User: A tyrosine on one of the target's helices is ringed by binder side chains, which makes it a good landmark. The target is a tetratricopeptide repeat protein from Adineta steineri, possibly a single domain, and the design is a helical minibinder of 84 residues.

Target: MGQFNKAQEVYEILLHQTTNESVKAPIYNQLGAIKYYRGEYPEALTYYKKSLAIYQITLPSNHRDLGVSYMDIGNVYRSMGDYPKALSSHEKAVSILQQSLPSNHPSLASSYDSMGLVYEKMGNYAKAHSFYERAVQIGQQSLPSNHPNLQNYSKNLENIKKKL

Starting binder: MSERDKKLRERIYDIIYELRQFLYFLYSLEHNGEPLSDSSREQIEKLLKESGEFLKEVENNPEFKDEVAEMRFLYETLKLIFNS

Computed backbone of the complex, before any changes:
Amino acid sequence: MGQFNKAQEVYEILLHQTTNESVKAPIYNQLGAIKYYRGEYPEALTYYKKSLAIYQITLPSNHRDLGVSYMDIGNVYRSMGDYPKALSSHEKAVSILQQSLPSNHPSLASSYDSMGLVYEKMGNYAKAHSFYERAVQIGQQSLPSNHPNLQNYSKNLENIKKKL
Amino acid sequence: MSERDKKLRERIYDIIYELRQFLYFLYSLEHNGEPLSDSSREQIEKLLKESGEFLKEVENNPEFKDEVAEMRFLYETLKLIFNS
């Protein structure tokens, strides 16, 4: 709770004081992340869409930051239970990241793990398993074995195997 | 863009990726009430050291001013949260 409050205060001050658009988008993204991890999903979506709107004006259509923005929005929709919008957002994220990044880049592992989470919530455990496998395979190529993301992907793969 | 500039840009984005991931990781630990492990603490300390040194190397590069601004924002945020 203290880290959330301190970070939010800093971001709100910075957002008020900055005139540099390149800094506003990551500030909105971080405010969205704070709301998301607090479980405040409508506010998270609002901040993430503000960040996306800036990136859509300032970046090429295949830029990796657009892909990350769609992934963040997809995670909010998944947590809100809107699985069609979650899938649509994650499919946009994967399409952009595949165009902009090497096939073994850890951001693609994050996208595949996120799609696995959506399919798991929908009860499609076979597809969830397939996406978690892809996430672990890429994460093992691109992240240290003790990286928290890789540990999380591995946990998700282990857990879904129990549901098959 | 030169090959040197392409490599520099990719290093900037690699650091941006890691700064974001460790910020999200810290938010997740706080939400779940989980402690920061020694392994993760060491990873964050290494990332902050390397990012801080790299920022000094690139802070005046006009070719990547927007990317460097993003990297600095995330670096300062992680440093603030990690040291609090």

Advisor: That landmark is the target's Tyr37, which faces the binder's first helix. All structures and binding effects here are computed estimates that only experiments could confirm. Each variant is compared with the parent sequence, meaning the best design so far.

User: Suppose the binder takes glutamate 10 to aspartate and glutamine 43 to leucine. What happens to binding?

Advisor: Probably little change, so the parent sequence stays. The shorter Asp10 still forms a salt bridge with target Arg64. Leu43 rests against target Asn146 as glutamine does, but cannot hydrogen-bond to its backbone.

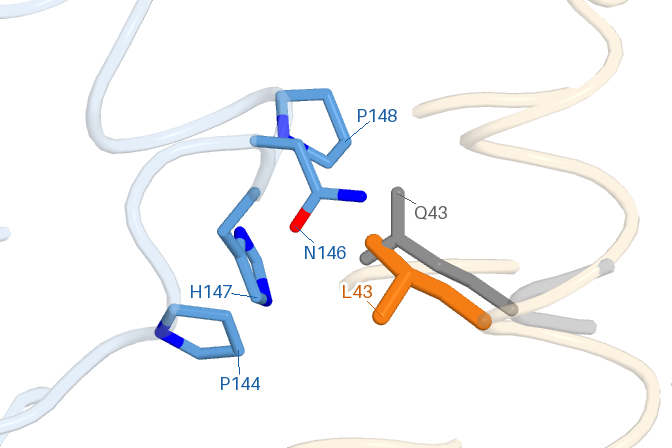
Glutamine 43 to leucine near target Asn146, with the old side chain gray, the new one orange and target residues blue. Each close-up shows one of several predicted models, with close polar atoms joined by dashes; only those that persist from model to model count as bonds in the text.

User: Is the phenylalanine 22 to tryptophan variant predicted to be the better binder?

Advisor: No, predicted comparable, and it is not kept. In the first helix, Phe22 lies against target His147 and Pro148. Tryptophan holds only the proline contact, which suggests either aromatic ring can serve here.

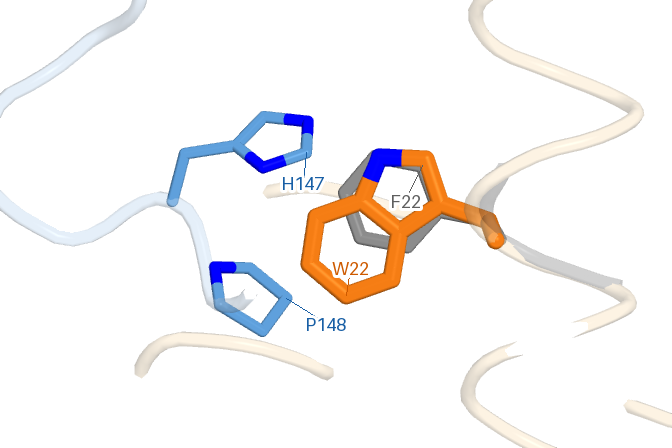
Phenylalanine 22 to tryptophan beside target His147 and Pro148.

User: Does leucine 23 to phenylalanine with glutamate 30 to glutamine bind more strongly?

Advisor: No, it is predicted to bind more weakly. Leu23 only grazes target Gln30, whereas Phe23 reaches target Phe4 and Ile34. The binder's new Gln30 keeps glutamate's hydrogen bond to the backbone of target Met1. Nearby, binder Ser28 and His31 lose their hold on target Tyr37, perhaps because the added bulk shifts the helix, though neither edit can be singled out.

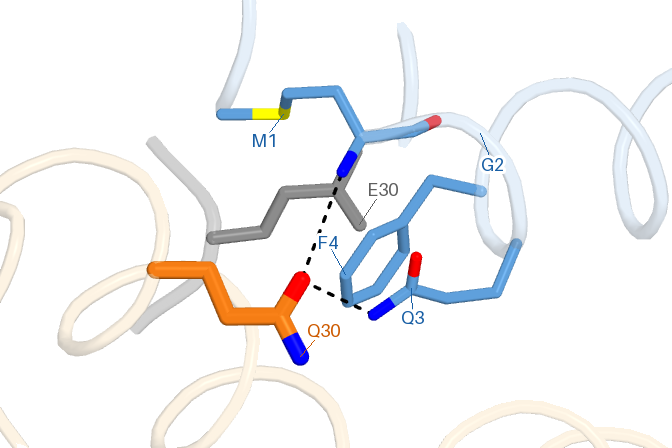
Glutamate 30 to glutamine beside target Met1, Gln3 and Phe4.

User: Suppose tyrosine 17 to histidine is introduced. What follows?

Advisor: Binding is expected to stay much the same, as does the parent sequence. Histidine covers target Pro106 and Ser107 just as tyrosine does. It adds a hydrogen bond to that serine, without evident benefit.

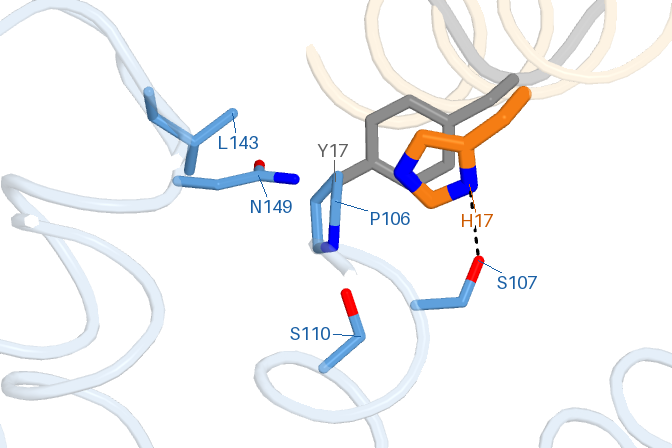
Tyrosine 17 to histidine beside target Pro106 and Ser107.

User: Is glutamate 30 to tyrosine with threonine 77 to arginine the better binder?

Advisor: No, predicted worse. Tyr30 lies against target Gln3 and Phe4 but gives up glutamate's bond to target Met1. In the third helix, Arg77 keeps threonine's contact with target Tyr11 and reaches target Leu14. Placing a charge against those greasy side chains may be costly, but either edit could be responsible.

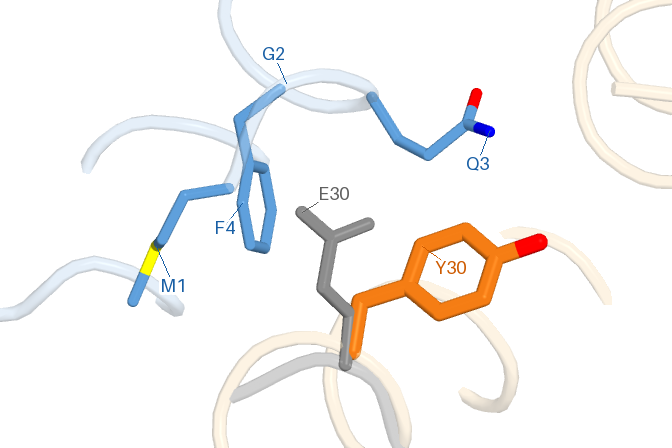
Glutamate 30 to tyrosine beside target Met1, Gln3 and Phe4.

User: Is the glutamine 21 to phenylalanine variant predicted to bind more strongly?

Advisor: No, it appears to bind far more weakly. Gln21 hydrogen-bonds to target Asn149. The ring cannot do so, and instead presses on target His147, Pro148 and Asn149, while binder Phe22 loses His147. It likely deprives a polar group of its partner and crowds its own neighbor.

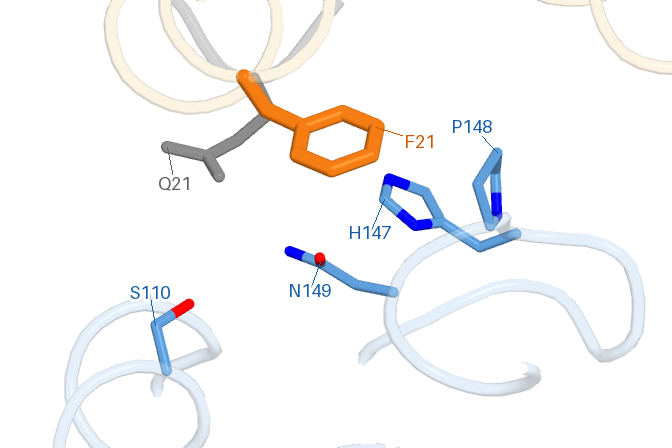
Glutamine 21 to phenylalanine beside target His147, Pro148 and Asn149.

User: What would tyrosine 17 to isoleucine do to binding?

Advisor: It would probably weaken it. Isoleucine leaves target Pro106 and Ser107 and touches target His105 instead. Since histidine is tolerated here, a flat ring seems to suit this proline surface better than a branched chain.

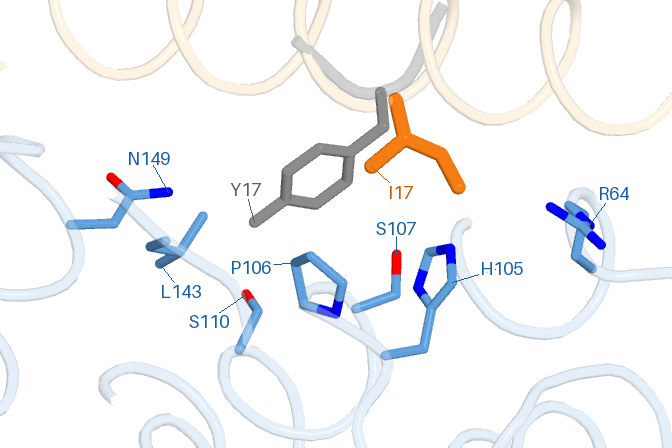
Tyrosine 17 to isoleucine near target His105, Pro106 and Ser107.

User: Does tyrosine 27 to glycine with glutamate 70 to leucine make a better binder?

Advisor: No, predicted worse. Tyr27 nestles among target Phe4, Ala33, Ile34 and Tyr37, with hydrogen bonds to target Tyr11 and Gln30. Glycine leaves that space nearly empty and tends to loosen helices. Leu70 retains the contact with target Pro26 and removes a like charge near target Asp65, so the missing ring is the likelier cause, though it is not isolated.

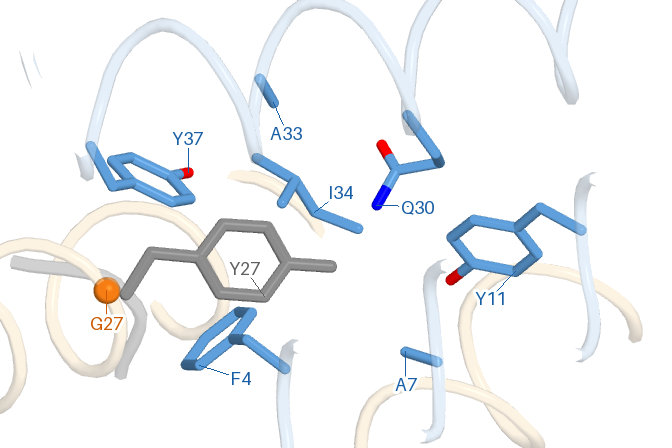
Tyrosine 27 to glycine among target Phe4, Tyr11, Ile34 and Tyr37.

User: Does the isoleucine 81 to leucine variant bind more strongly?

Advisor: Yes, it is predicted to, and it becomes the parent sequence. Near the end of the third helix, Ile81 touches target Gln3 and Ala7. Leu81 touches target Gln3 and Lys6, and its backbone hydrogen-bonds to Gln3. Binder Tyr27 and Thr77 now reach target Ala7, and binder Ser84 bonds to Lys6. Moving the branch point away from the backbone may let the helices settle together.

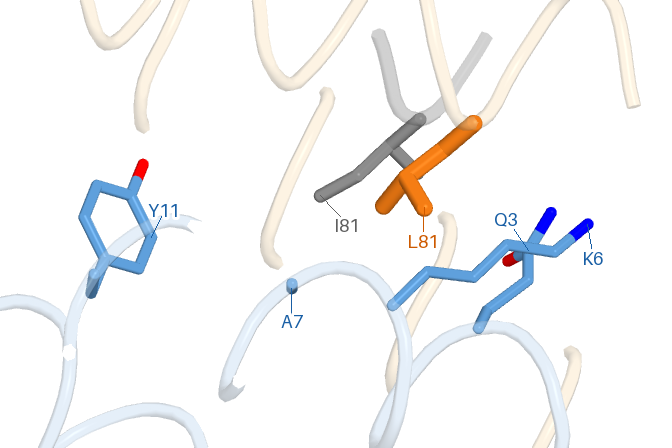
Isoleucine 81 to leucine beside target Gln3, Lys6 and Ala7.

User: Suppose tyrosine 27 to isoleucine is combined with alanine 69 to methionine. What happens?

Advisor: Binding would probably weaken sharply. Ile27 keeps target Phe4 and Tyr37 but loses target Ala7 and Ile34. Met69 leans on target Val23, which alanine hardly reaches, and binder Arg20 loses its salt bridge to target Asp65. Both replacements of Tyr27 point to a need for the large ring, although each comes with another edit.

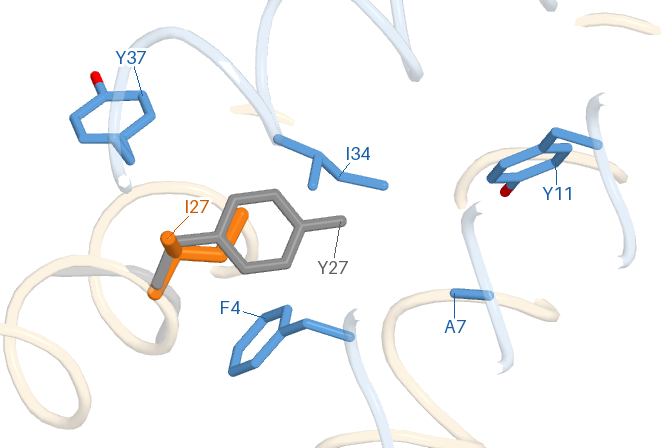
Tyrosine 27 to isoleucine among target Phe4, Ala7, Ile34 and Tyr37.

User: Is the glutamate 18 to threonine variant the better binder?

Advisor: No, predicted comparable, so it is set aside. Glu18 hydrogen-bonds to target His147, while threonine finds no lasting partner. That bond seems dispensable, as does binder Arg20's salt bridge, which also disappears.

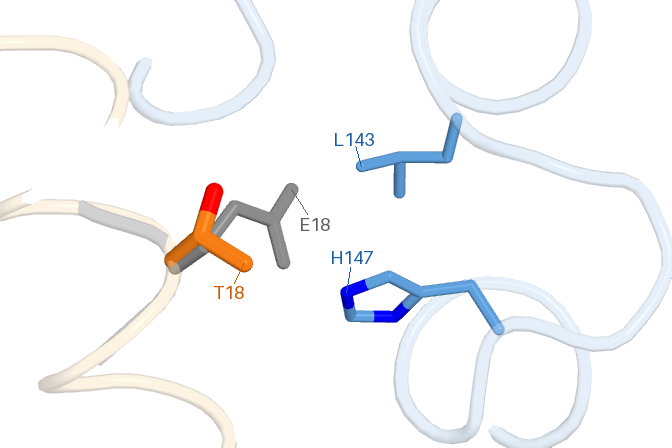
Glutamate 18 to threonine near target Leu143 and His147.

User: Does phenylalanine 22 to threonine with glutamate 30 to glutamine bind more strongly?

Advisor: No, it is predicted to bind much more weakly. Thr22 loses target His147 and Pro148, and binder Phe25 also comes off the proline. Binder Gln30 stays against the target's first residues but lacks the backbone hydrogen bonds that glutamate now makes to Met1, Gly2 and Gln3. Two separate patches suffer, and either could matter.

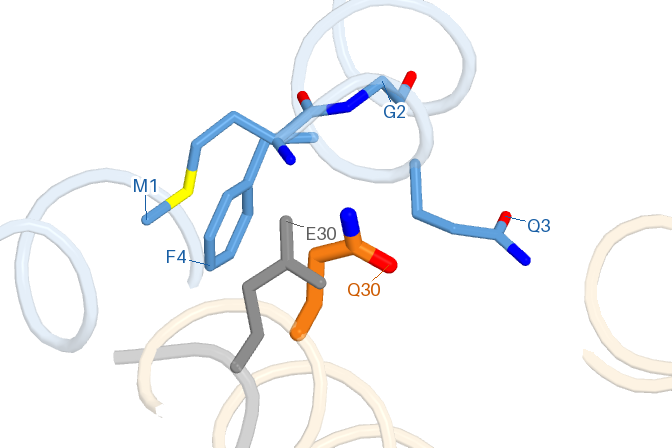
Glutamate 30 to glutamine beside target Met1, Gly2, Gln3 and Phe4.

User: Suppose the edits are tyrosine 13 to glutamate and leucine 26 to tyrosine. How does binding respond?

Advisor: Probably very little, and the parent sequence stands. Tyr13 lies on target His63 and Arg64, hydrogen-bonding to the histidine. Glu13 trades that bond for a salt bridge to Arg64, while binder Glu10 loses its own, so one acid seems to replace another. Either residue at 26 merely brushes target Gln3.

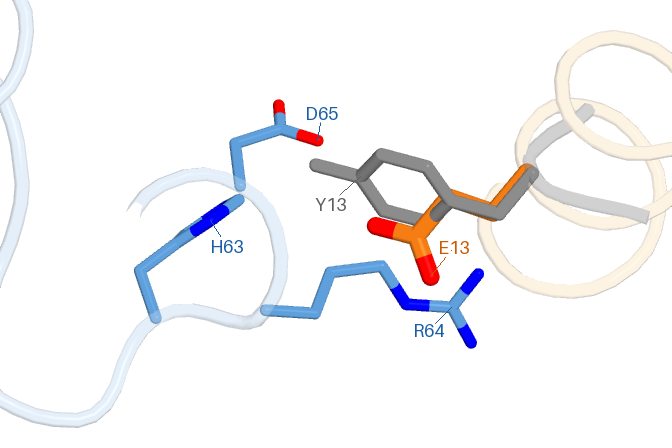
Tyrosine 13 to glutamate beside target His63 and Arg64.

User: Is glutamate 30 to arginine with phenylalanine 73 to tyrosine the better binder?

Advisor: No, predicted comparable, and neither edit is kept. Arg30 loses target Met1 and Gly2 but bonds to target Gln3 and still touches Phe4, so a negative charge seems unnecessary here. In the third helix, Tyr73 keeps phenylalanine's contacts with target Leu14 and Ile27, while losing Tyr11 and Pro26.

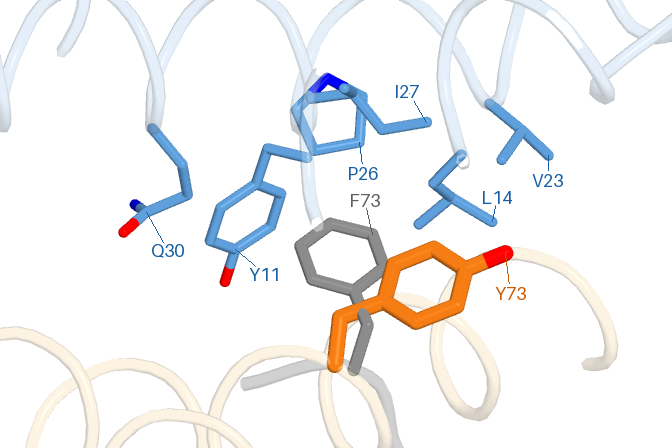
Phenylalanine 73 to tyrosine near target Tyr11, Leu14, Pro26 and Ile27.

User: Does tyrosine 24 to lysine with histidine 31 to arginine bind more strongly?

Advisor: Yes, it is predicted to, and both edits enter the parent sequence. Tyr24 hydrogen-bonds to target Asn29 and Gln30 and touches Ala33 and Tyr37. Lys24 keeps only Tyr37 among these, but forms a salt bridge with target Asp72. Arg31 lies against Tyr37, replacing histidine's bond to its backbone. Long, positive side chains suit an aromatic ring with an acid nearby, though the credit cannot be divided.

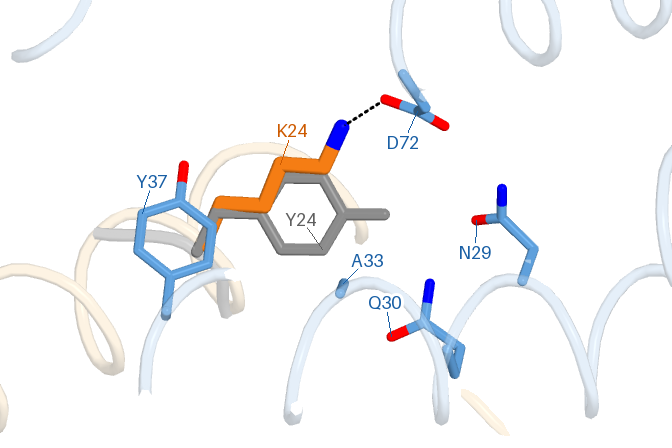
Tyrosine 24 to lysine near target Asn29, Gln30, Tyr37 and Asp72.

User: What would glutamate 10 to methionine with lysine 24 to histidine do?

Advisor: Binding would probably weaken. Met10 loses the salt bridge to target Arg64, although binder Asp14 takes it up. His24 touches target Ala33 and Tyr37 but forms no salt bridge with Asp72. This fits a useful role for the lysine's charge without proving it.

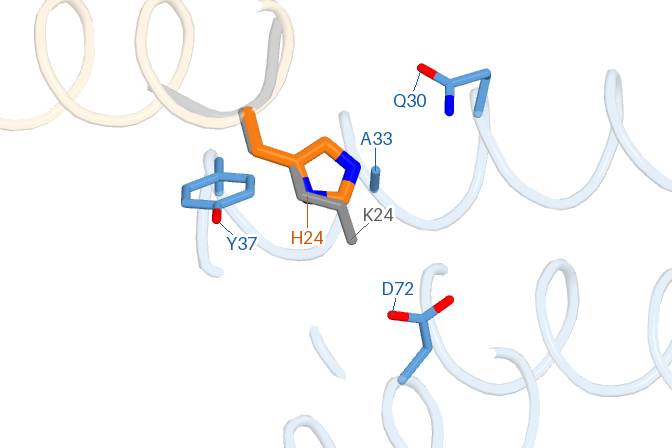
Lysine 24 to histidine near target Ala33, Tyr37 and Asp72.

User: Is phenylalanine 22 to valine with leucine 81 to isoleucine the better binder?

Advisor: No, predicted far worse. Valine, like threonine, fails to hold target His147 and Pro148. Ile81 still touches target Gln3 but loses Ala7 and the backbone hydrogen bond. Reversing a favorable edit probably adds to the cost of the missing ring.

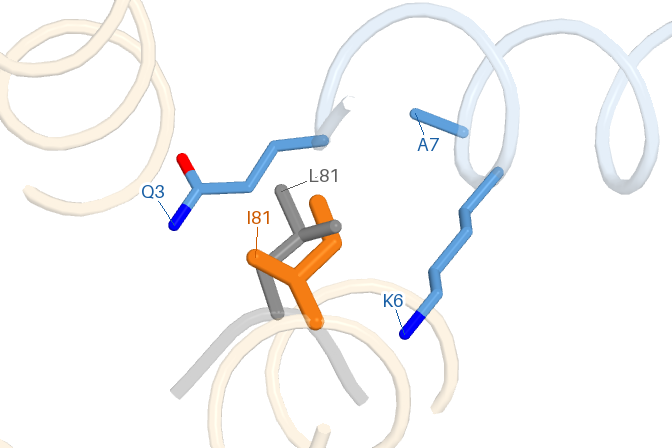
Leucine 81 to isoleucine beside target Gln3, Lys6 and Ala7.

User: Does glutamate 18 to lysine with aspartate 66 to isoleucine bind more strongly?

Advisor: No, it is predicted to be comparable and is not adopted. Lys18 drops the bond to target His147, again with no clear cost. In the third helix, Ile66 exchanges hydrogen bonds to target Asn20 and Ser22 for close contact with Ser22, while still touching Val23.

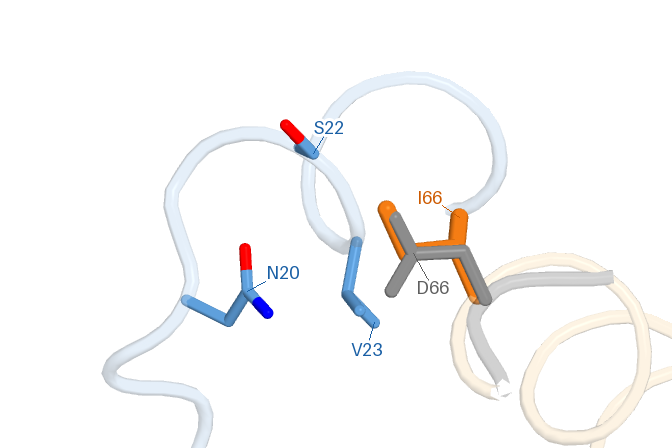
Aspartate 66 to isoleucine beside target Asn20, Ser22 and Val23.

User: Which design comes out best overall?

Advisor: The one carrying isoleucine 81 to leucine, tyrosine 24 to lysine and histidine 31 to arginine. It is predicted to bind far better than the starting design, with a confidently modelled interface.

Final binder: MSERDKKLRERIYDIIYELRQFLKFLYSLERNGEPLSDSSREQIEKLLKESGEFLKEVENNPEFKDEVAEMRFLYETLKLLFNS

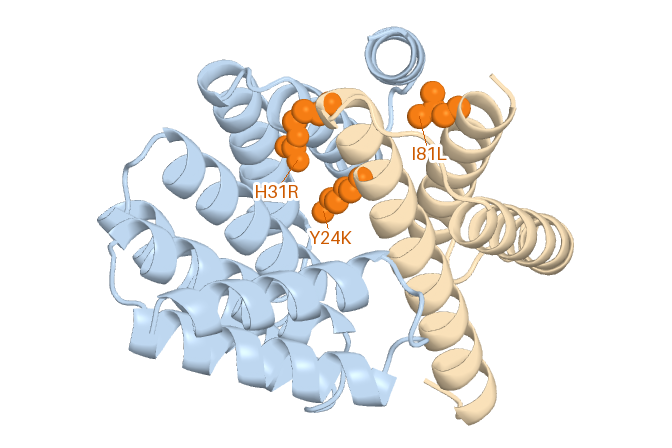
The whole final complex, with the target pale blue, the binder pale orange and side chains that differ from the start as orange spheres.

User: What does this target want from a binder?

Advisor: The predictions favor rings at three positions on the binder's first helix: tyrosine at 27 among target Phe4, Ala7, Ile34 and Tyr37, phenylalanine or tryptophan at 22 against target Pro148, and tyrosine or histidine at 17 against target Pro106. The evidence at 22 and 27 rests largely on paired edits. They also favor glutamine at 21 for target Asn149, leucine at 81 against the target's first helix, and Lys24 with Arg31 around target Tyr37, the lysine reaching target Asp72.

Binder positions 13, 18, 26, 43 and 66 appear more forgiving, and either acid serves at 10. Position 73 accepts phenylalanine or tyrosine against target Leu14 and Ile27, while the evidence at 30 is mixed. The predictions argue against shrinking the rings to small or branched side chains, and against putting a bulky, nonpolar ring at 21, even though it touches more of the target.